# Tuning a nanobody against a bacterial conjugal transfer protein

The starting design is a 120-residue nanobody that meets its target, a bacterial conjugal transfer protein, with all three CDR loops.

Target sequence: MFNDWFVLLKKLSKNNYSTKDIICPECGQKNIECIFVGNSTTHIGYLPIWCRSCNKGIQISRVEIPKKVNMIEFGDLEAIKNMIPSFEHIVPK

Starting nanobody: QVQLVESGGGLVQAGGSLRLSCAASGSDILFFPMGWYRQAPGKQREVVATSGNGGRTNYADSVKGRFTISRDNDKNTVDLQMNNLKPEDTADYYCRAGISVAGSPDLDYWGQGTQVTVSS

Co-folded model of the target and the binder:
């Protein structure tokens, strides 16, 4: 289960984190979303990835954020709240 | 699941050079922070060099300017070029891949190590 999400992360990283046509490994729906949250000066932050349909996902912390992708600032609490739901975190075993 | 194998250690005279290589299997290291650590006899394991998932590097003060960490995501390897070696660099050298996942303890994968001995 977690390994399937990690395979999905690899696919996202190779396609500029576009979620188009990405299939959820838990429910099979094409409803994956992700957005980097971090510090725009250091480009360090975290990456939640979740399925809009089954509300499951992963969150990878302490990662470098690519310069050419959209991100939310740590301090933009309204954007974080509005764009990232509470979802069930799939974790490594 | 991630397996790490170090190579390139050996005996070298002070002032010499070695290149250590860490080959990863089981998963692609593209998104893994990676690092080289060392442990001399009777001492605690210490960080030598790290490479973040985006290529940011950091070095211990004792090796800065002499050692260079590099990664090759296509070959799934992380190397440590060690120049101007000193007897104090004698240690077992370990490769690490670590990842932080919310809701879980950090995942750390370690190699078995490769021995570097620097003779005076």
């Amino acid at each position: 289960m977690f390994n399937d999400w990690f395979v999905l992360l690899k696919k996202l990283s190779k396609n500029n984190y576009s979620t188009k046509d990405i299939i959820c490994p838990e429910c099979g729906q094409k409803n994956i979303e992700c957005i980097f949250v971090g510090n725009s000066t250091t480009h360090i932050g975290y990456l939640p990835i979740w399925c809009r349909s089954c509300n499951k996902g992963i969150q990878i912390s302490r990662v470098e954020i690519p310069k050419k992708v959209n991100m939310i600032e740590f301090g933009d609490l309204e954007a974080i709240k509005n764009m990232i739901p509470s979802f069930e975190h799939i974790v490594p075993k | 699941q991630v397996q790490l194998v170090e190579s390139g250690g050996g005996l070298v005279q002070a002032g010499g050079s070695l290149r250590l290589s860490c080959a990863a299997s089981g998963s692609d290291i593209l998104f893994f922070p990676m690092g080289w650590y060392r442990q001399a006899p009777g001492k605690q394991r210490e960080v030598v060099a790290t490479s973040g998932n985006g290529g940011r590097t950091n070095y211990a003060d004792s090796v800065k300017g002499r050692f260079t960490i590099s990664r090759d995501n296509d070959k799934n390897t992380v190397d440590l070029q060690m120049n101007n070696l000193k007897p104090e660099d004698t240690a077992d050298y370990y490769c690490r891949a670590g990842i932080s996942v919310a809701g879980s303890p950090d995942l750390d994968y370690w190699g078995q190590g490769t021995q570097v001995t620097v003779s005076s």

CDR1 sits against the target's helix around Phe6, Leu9 and Lys10. CDR2 hydrogen-bonds to a target loop at Glu64, while CDR3 follows the strand from Gln59 to Arg62 and reaches Phe2 and Pro92. Numbering is sequential along each chain, not by an antibody scheme.

The structures and binding effects here all come from computation, not experiment. Each step modifies the best design so far, called the parent, and is compared with it.

## 1. L30F

Leu30 in CDR1 only grazes the target's Ser13 and Lys14. With L30F, predicted affinity rises sharply. Phe30 lies against the target's Phe6, Leu9 and Lys10, where its broad ring probably buries hydrophobic helix surface that leucine misses. This becomes the parent.

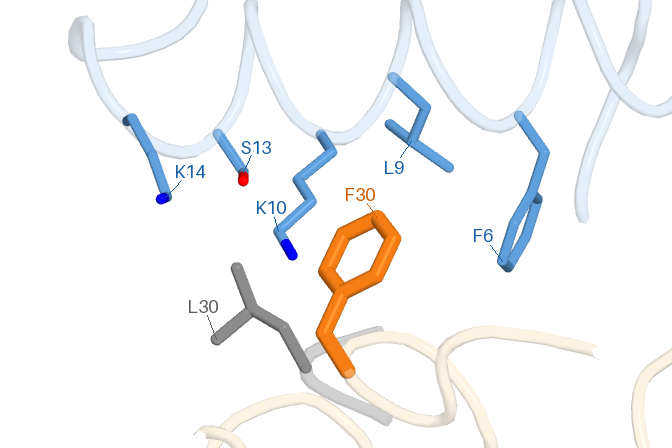
L30F (old side chain gray, new orange) beside the target's Phe6, Leu9 and Lys10 (blue). Here and below, any dashes link polar atoms that lie close in one sampled model; the discussion ignores those that don't recur across predictions.

## 2. F32P and G52M

Phe32 in CDR1 rests on the target's Phe6, and Gly52 in CDR2 skims Glu64. Predicted binding is weaker, so the parent stays. Pro32 touches the target's Val63, and Met52 reaches Ile44, Val63 and Glu64. However, the binder's Phe30 and Phe31 both lose Phe6, suggesting that CDR1 shifts unfavorably despite making some new contacts.

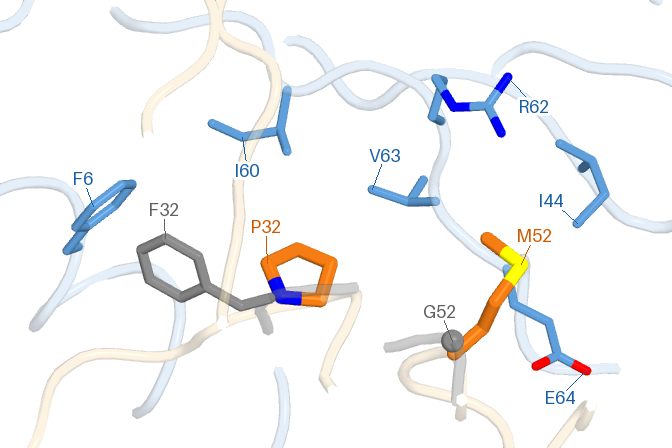
G52M and F32P near the target's Phe6, Ile44, Val63 and Glu64.

## 3. G54L and S104A

Gly54 in CDR2 makes a backbone hydrogen bond to the target's Glu64, and Ser104 in CDR3 touches Val91. Predicted affinity is essentially unchanged, and neither substitution is kept. Ala104 retains its contact, while Leu54 keeps the bond and adds packing on the target's Glu64, Ile65 and Pro66. Extra contact need not bring a net gain.

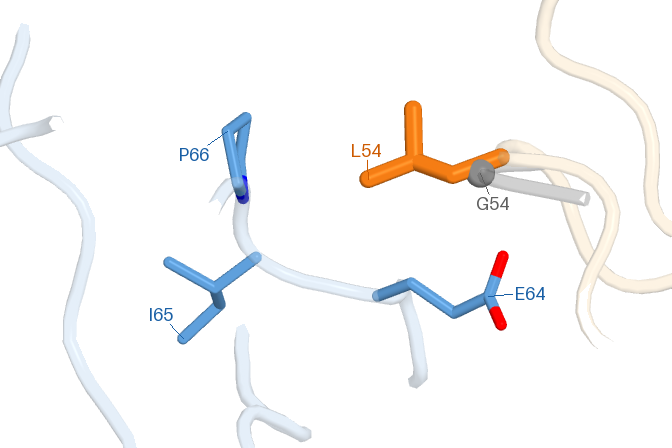
G54L beside the target's Glu64, Ile65 and Pro66.

## 4. G54V and R56Y

Gly54 and Arg56 both bond to the target's Glu64 through their backbones. Arg56 also forms a salt bridge with it and hydrogen-bonds to the backbone of Thr42. The pair is expected to enhance affinity and joins the parent.

Both bonds from the binder's backbone survive. Val54 packs on the target's Glu64 and Pro66, while Tyr56 lies against His43, Glu64 and Lys67 and bonds to the Ile65 backbone. This closer fit may outweigh the lost salt bridge, though the two contributions cannot be separated.

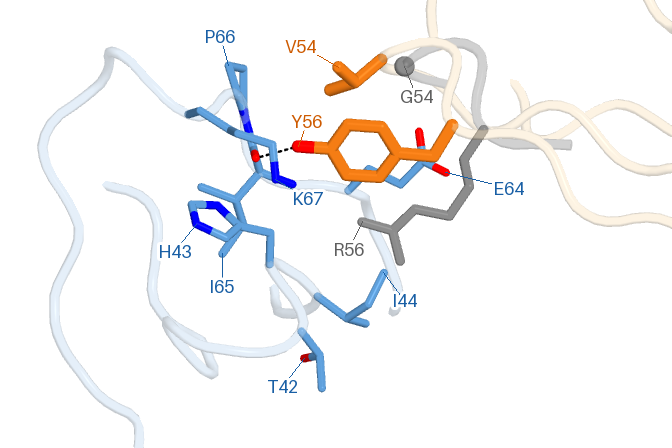
R56Y and G54V along the target's His43 and Glu64 to Lys67.

## 5. G55R and Y56W

Gly55 bonds through its backbone to the target's Glu64, next to the newly installed Tyr56. Predicted binding is much weaker, and both are discarded. The model cannot place this variant reliably, so its contacts offer no explanation. The turn may need glycine's flexibility, or tryptophan may be too bulky.

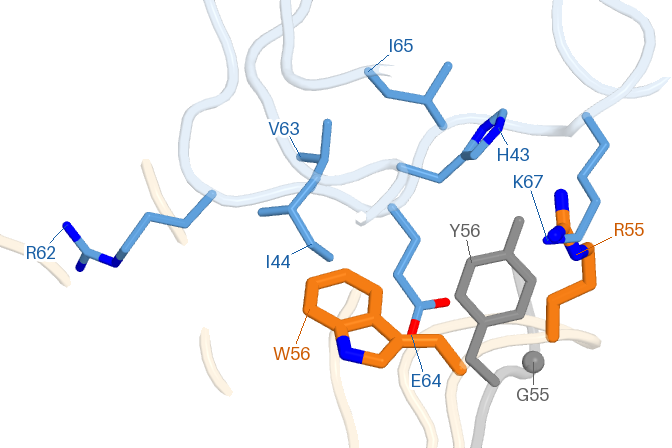
Y56W and G55R near the target's His43 and Glu64, with the variant overlaid on the parent's pose.

## 6. G52M and V54G

Gly52 hardly meets the target's Glu64, whereas Val54 packs on Glu64 and Pro66. Predicted affinity falls steeply, leaving the parent in place. Met52 touches the target's Val63 and Glu64, but Gly54 keeps only its backbone bond. The binder's Asn53 also loses Val63 and a bond to Glu64, and Tyr56 leaves His43. Crowding by methionine, removal of valine, or both could unseat CDR2.

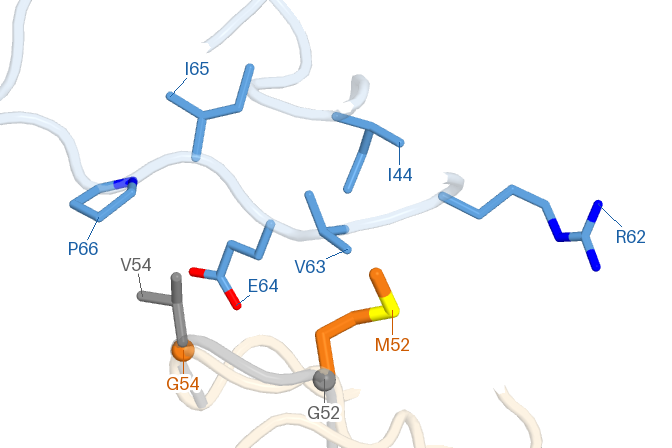
V54G and G52M beside the target's Val63, Glu64 and Pro66.

## 7. D28Y

Asp28 in CDR1 packs on the target's Lys10 and forms a salt bridge with it. D28Y is expected to reduce affinity and is dropped. Tyr28 instead touches the target's Asn3 and Phe6, while the binder's Phe30 and Phe32 lose Phe6. The charge pair likely helps position CDR1 on the helix.

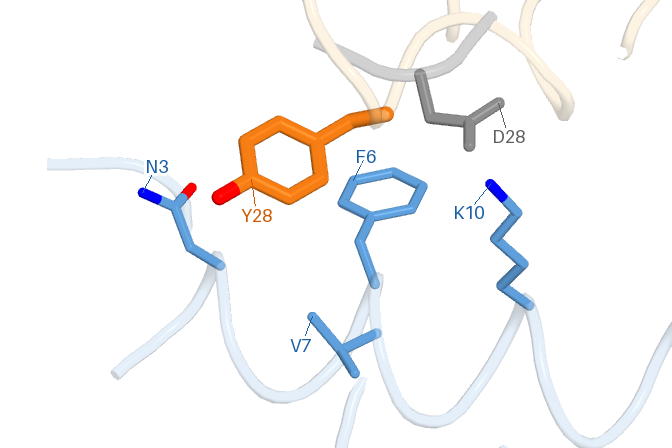
D28Y among the target's Asn3, Phe6 and Lys10.

## 8. F30L and S100T

Phe30 covers the target's Phe6, Leu9 and Lys10. Ser100 in CDR3 pairs backbones with Ser61 and hydrogen-bonds to Arg62. Predicted binding is weaker, so neither is retained. Leu30 reaches only the target's Lys14, and Thr100 keeps the backbone pairing but loses the Arg62 bond. Given step 1, removing the ring probably explains at least part of this.

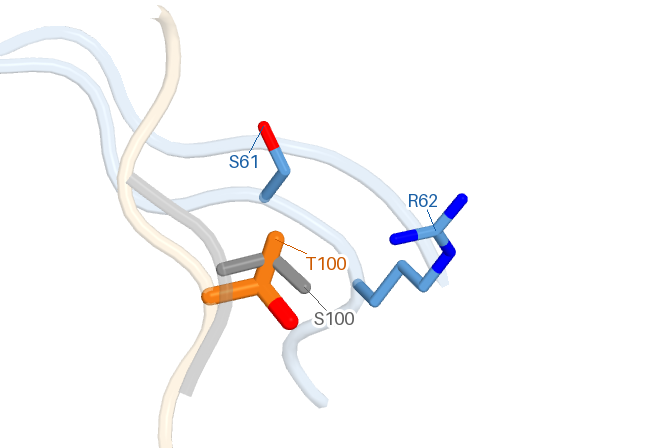
S100T beside the target's Ser61 and Arg62.

## 9. F30G and F31E

Phe30 sits on the target helix, and Phe31 spans the target's Phe6, Leu9, Ile60 and Val63. These substitutions are expected to reduce affinity greatly, and the parent stands. Gly30 makes no lasting contact. Glu31 touches the target's Phe6 and Lys10 and bonds to Ser13, apparently poor compensation for two rings' worth of hydrophobic burial.

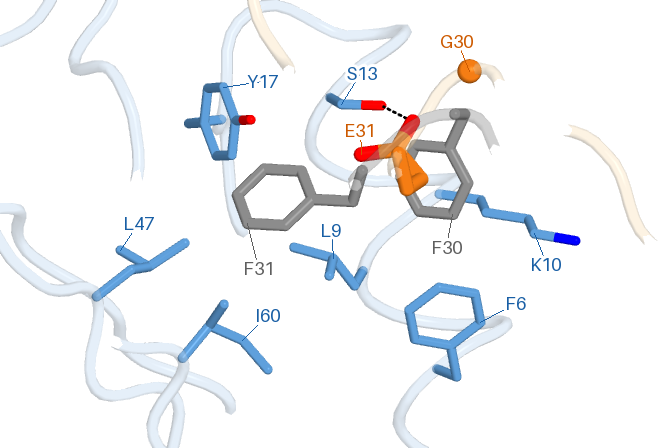
F31E and F30G near the target's Phe6, Leu9, Lys10 and Ser13.

## 10. D28M and V101Y

Asp28 pairs with the target's Lys10, while Val101 in CDR3 contacts Phe2 and Pro92. Predicted affinity falls a long way, and the variant is set aside. Tyr101 adds the target's Ile60, but Met28 trades the salt bridge for Phe6, which the binder's Phe31 and Phe32 lose. That echoes step 7, although tyrosine's bulk may also contribute.

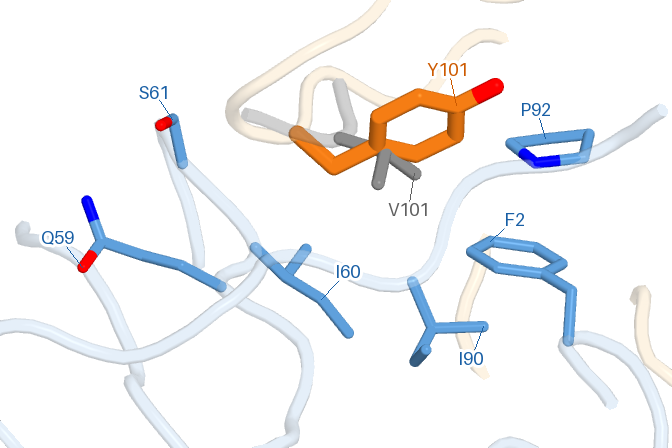
V101Y among the target's Phe2, Ile60 and Pro92.

## 11. F30W and S100L

Phe30 rests on the target's Phe6, Leu9 and Lys10, and Ser100 bonds to Ser61 and Arg62. Predicted binding is far weaker, so the parent remains. Trp30 extends to the target's Ser13, and Leu100 packs on Arg62 instead of bonding to it. The binder's Asp28 loses its packing on Lys10, and Asp106 its salt bridge with Arg62. Either larger side chain may be disturbing its neighbors.

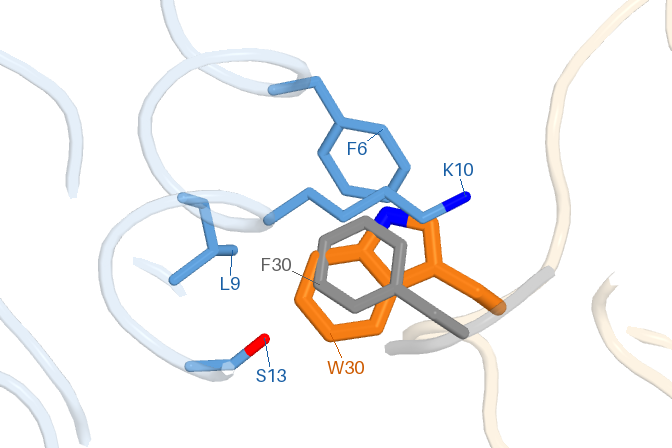
F30W against the target's Phe6, Leu9, Lys10 and Ser13.

## 12. F31R and S104D

Phe31 occupies the target's hydrophobic patch between helix and strand, and Ser104 touches Val91. Predicted affinity falls heavily, and neither substitution survives. No dependable pose emerges. Both place a charge against nonpolar surface, a plausible cost that the model cannot confirm.

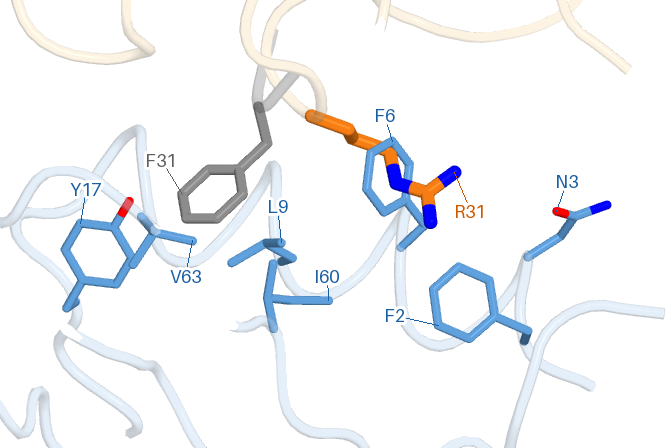
F31R near the target's Phe6, Leu9, Ile60 and Val63, with the variant overlaid on the parent's pose.

## 13. F31L

Phe31 links the target's Phe6 and Leu9 with Ile60 and Val63. With leucine there, predicted binding is weaker, so phenylalanine stays. Leu31 holds the two helix residues but misses the other two, and the binder's Tyr56 loses its bond to Ile65. Hydrophobicity alone seems insufficient without the ring's reach.

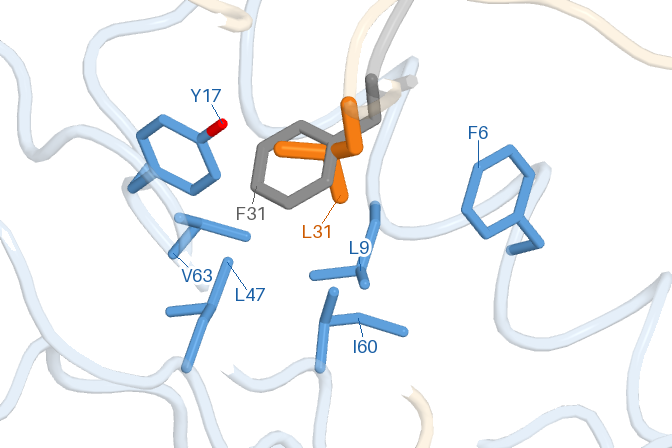
F31L among the target's Phe6, Leu9, Ile60 and Val63.

## 14. D28Q and G103Q

Asp28 forms its salt bridge with the target's Lys10, and Gly103 in CDR3 brushes His89 and Val91. The combination is expected to reduce affinity and is not kept. Gln28 hydrogen-bonds to the target's Lys10, and Gln103 packs on His89. A neutral bond may be a poor replacement for the charge pair, though losing glycine could matter too.

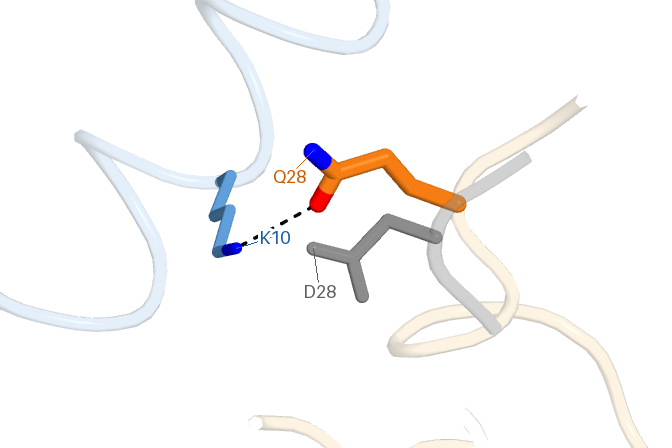
D28Q beside the target's Lys10.

## 15. S100L and D106E

Ser100 hydrogen-bonds to the target's Arg62, and Asp106 in CDR3 forms a salt bridge with it. Predicted affinity holds about level, and the parent is unchanged. Leu100 keeps the backbone pairing with the target's Ser61 and packs on Arg62, while Glu106 maintains the salt bridge. Leucine is therefore tolerated here, so step 11 may reflect tryptophan, or a need for glutamate's longer reach beside leucine.

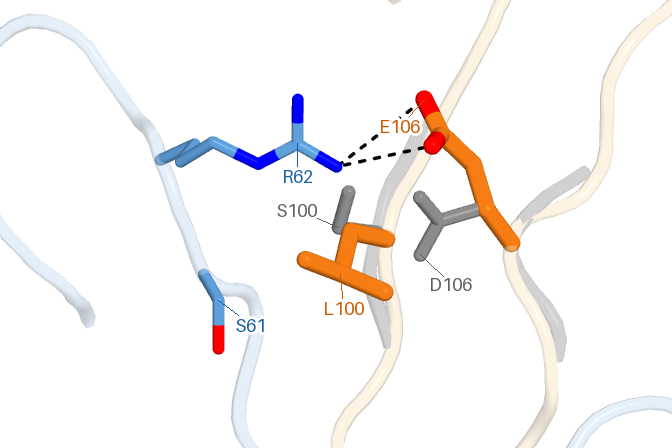
S100L and D106E beside the target's Ser61 and Arg62.

## 16. G98R and V101I

Gly98 in CDR3 has no consistent target contact, and Val101 touches the target's Phe2 and Pro92. Predicted affinity rises, and both are carried forward. Ile101 keeps the same partners, perhaps filling the space better. Arg98 sits near the target's Arg62, a like-charge pairing that would normally be unfavorable. The contacts do not clearly explain the gain.

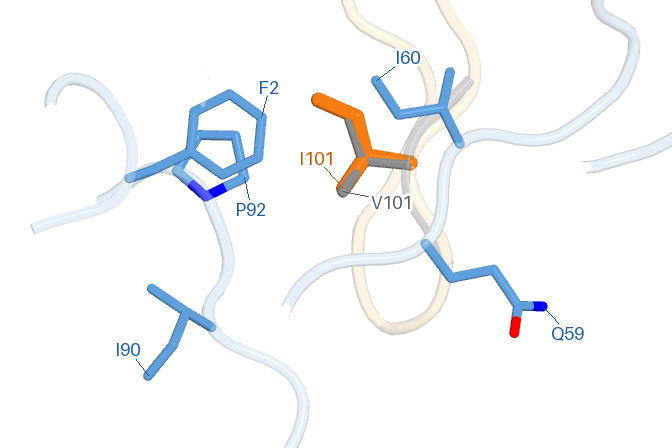
V101I among the target's Phe2, Ile60 and Pro92.

## What this target wants

The best design comes from step 16 and carries L30F, G54V, R56Y, G98R and V101I. Its predicted binding is much stronger than the starting design's, with a confidently modelled interface.

Final nanobody: QVQLVESGGGLVQAGGSLRLSCAASGSDIFFFPMGWYRQAPGKQREVVATSGNVGYTNYADSVKGRFTISRDNDKNTVDLQMNNLKPEDTADYYCRARISIAGSPDLDYWGQGTQVTVSS

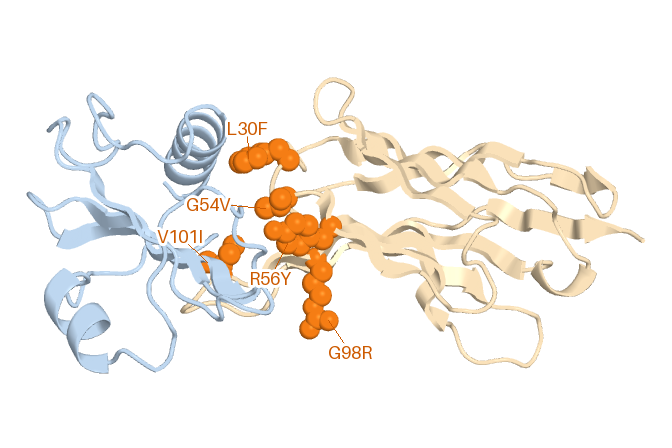
The final complex, with the target pale blue, the binder pale orange and the changed side chains as orange spheres.

In CDR1, the predictions favor phenylalanine at binder positions 30 and 31, covering the target's Phe6 and Leu9 and reaching Ile60 and Val63. These two have the clearest support from single substitutions, along with Asp28 opposite the target's Lys10.

In CDR2, they favor Val54 with Tyr56, keeping Gly52, Gly55 and the backbone bonds to the target's Glu64. In CDR3, they favor backbone pairing from binder positions 100 and 102 to the target's Ser61 and Gln59, an acid at 106 facing Arg62, and a branched aliphatic residue at 101. The gain from Ile101 and Arg98 is established only for the pair.

The predictions argue against removing the charge at binder position 28, or putting smaller or charged side chains at 31. Variants with tryptophan at 30 or 56, methionine at 52 or tyrosine at 101 also fare poorly, though each has a second substitution. Added bulk looks useful only when the neighboring contacts survive.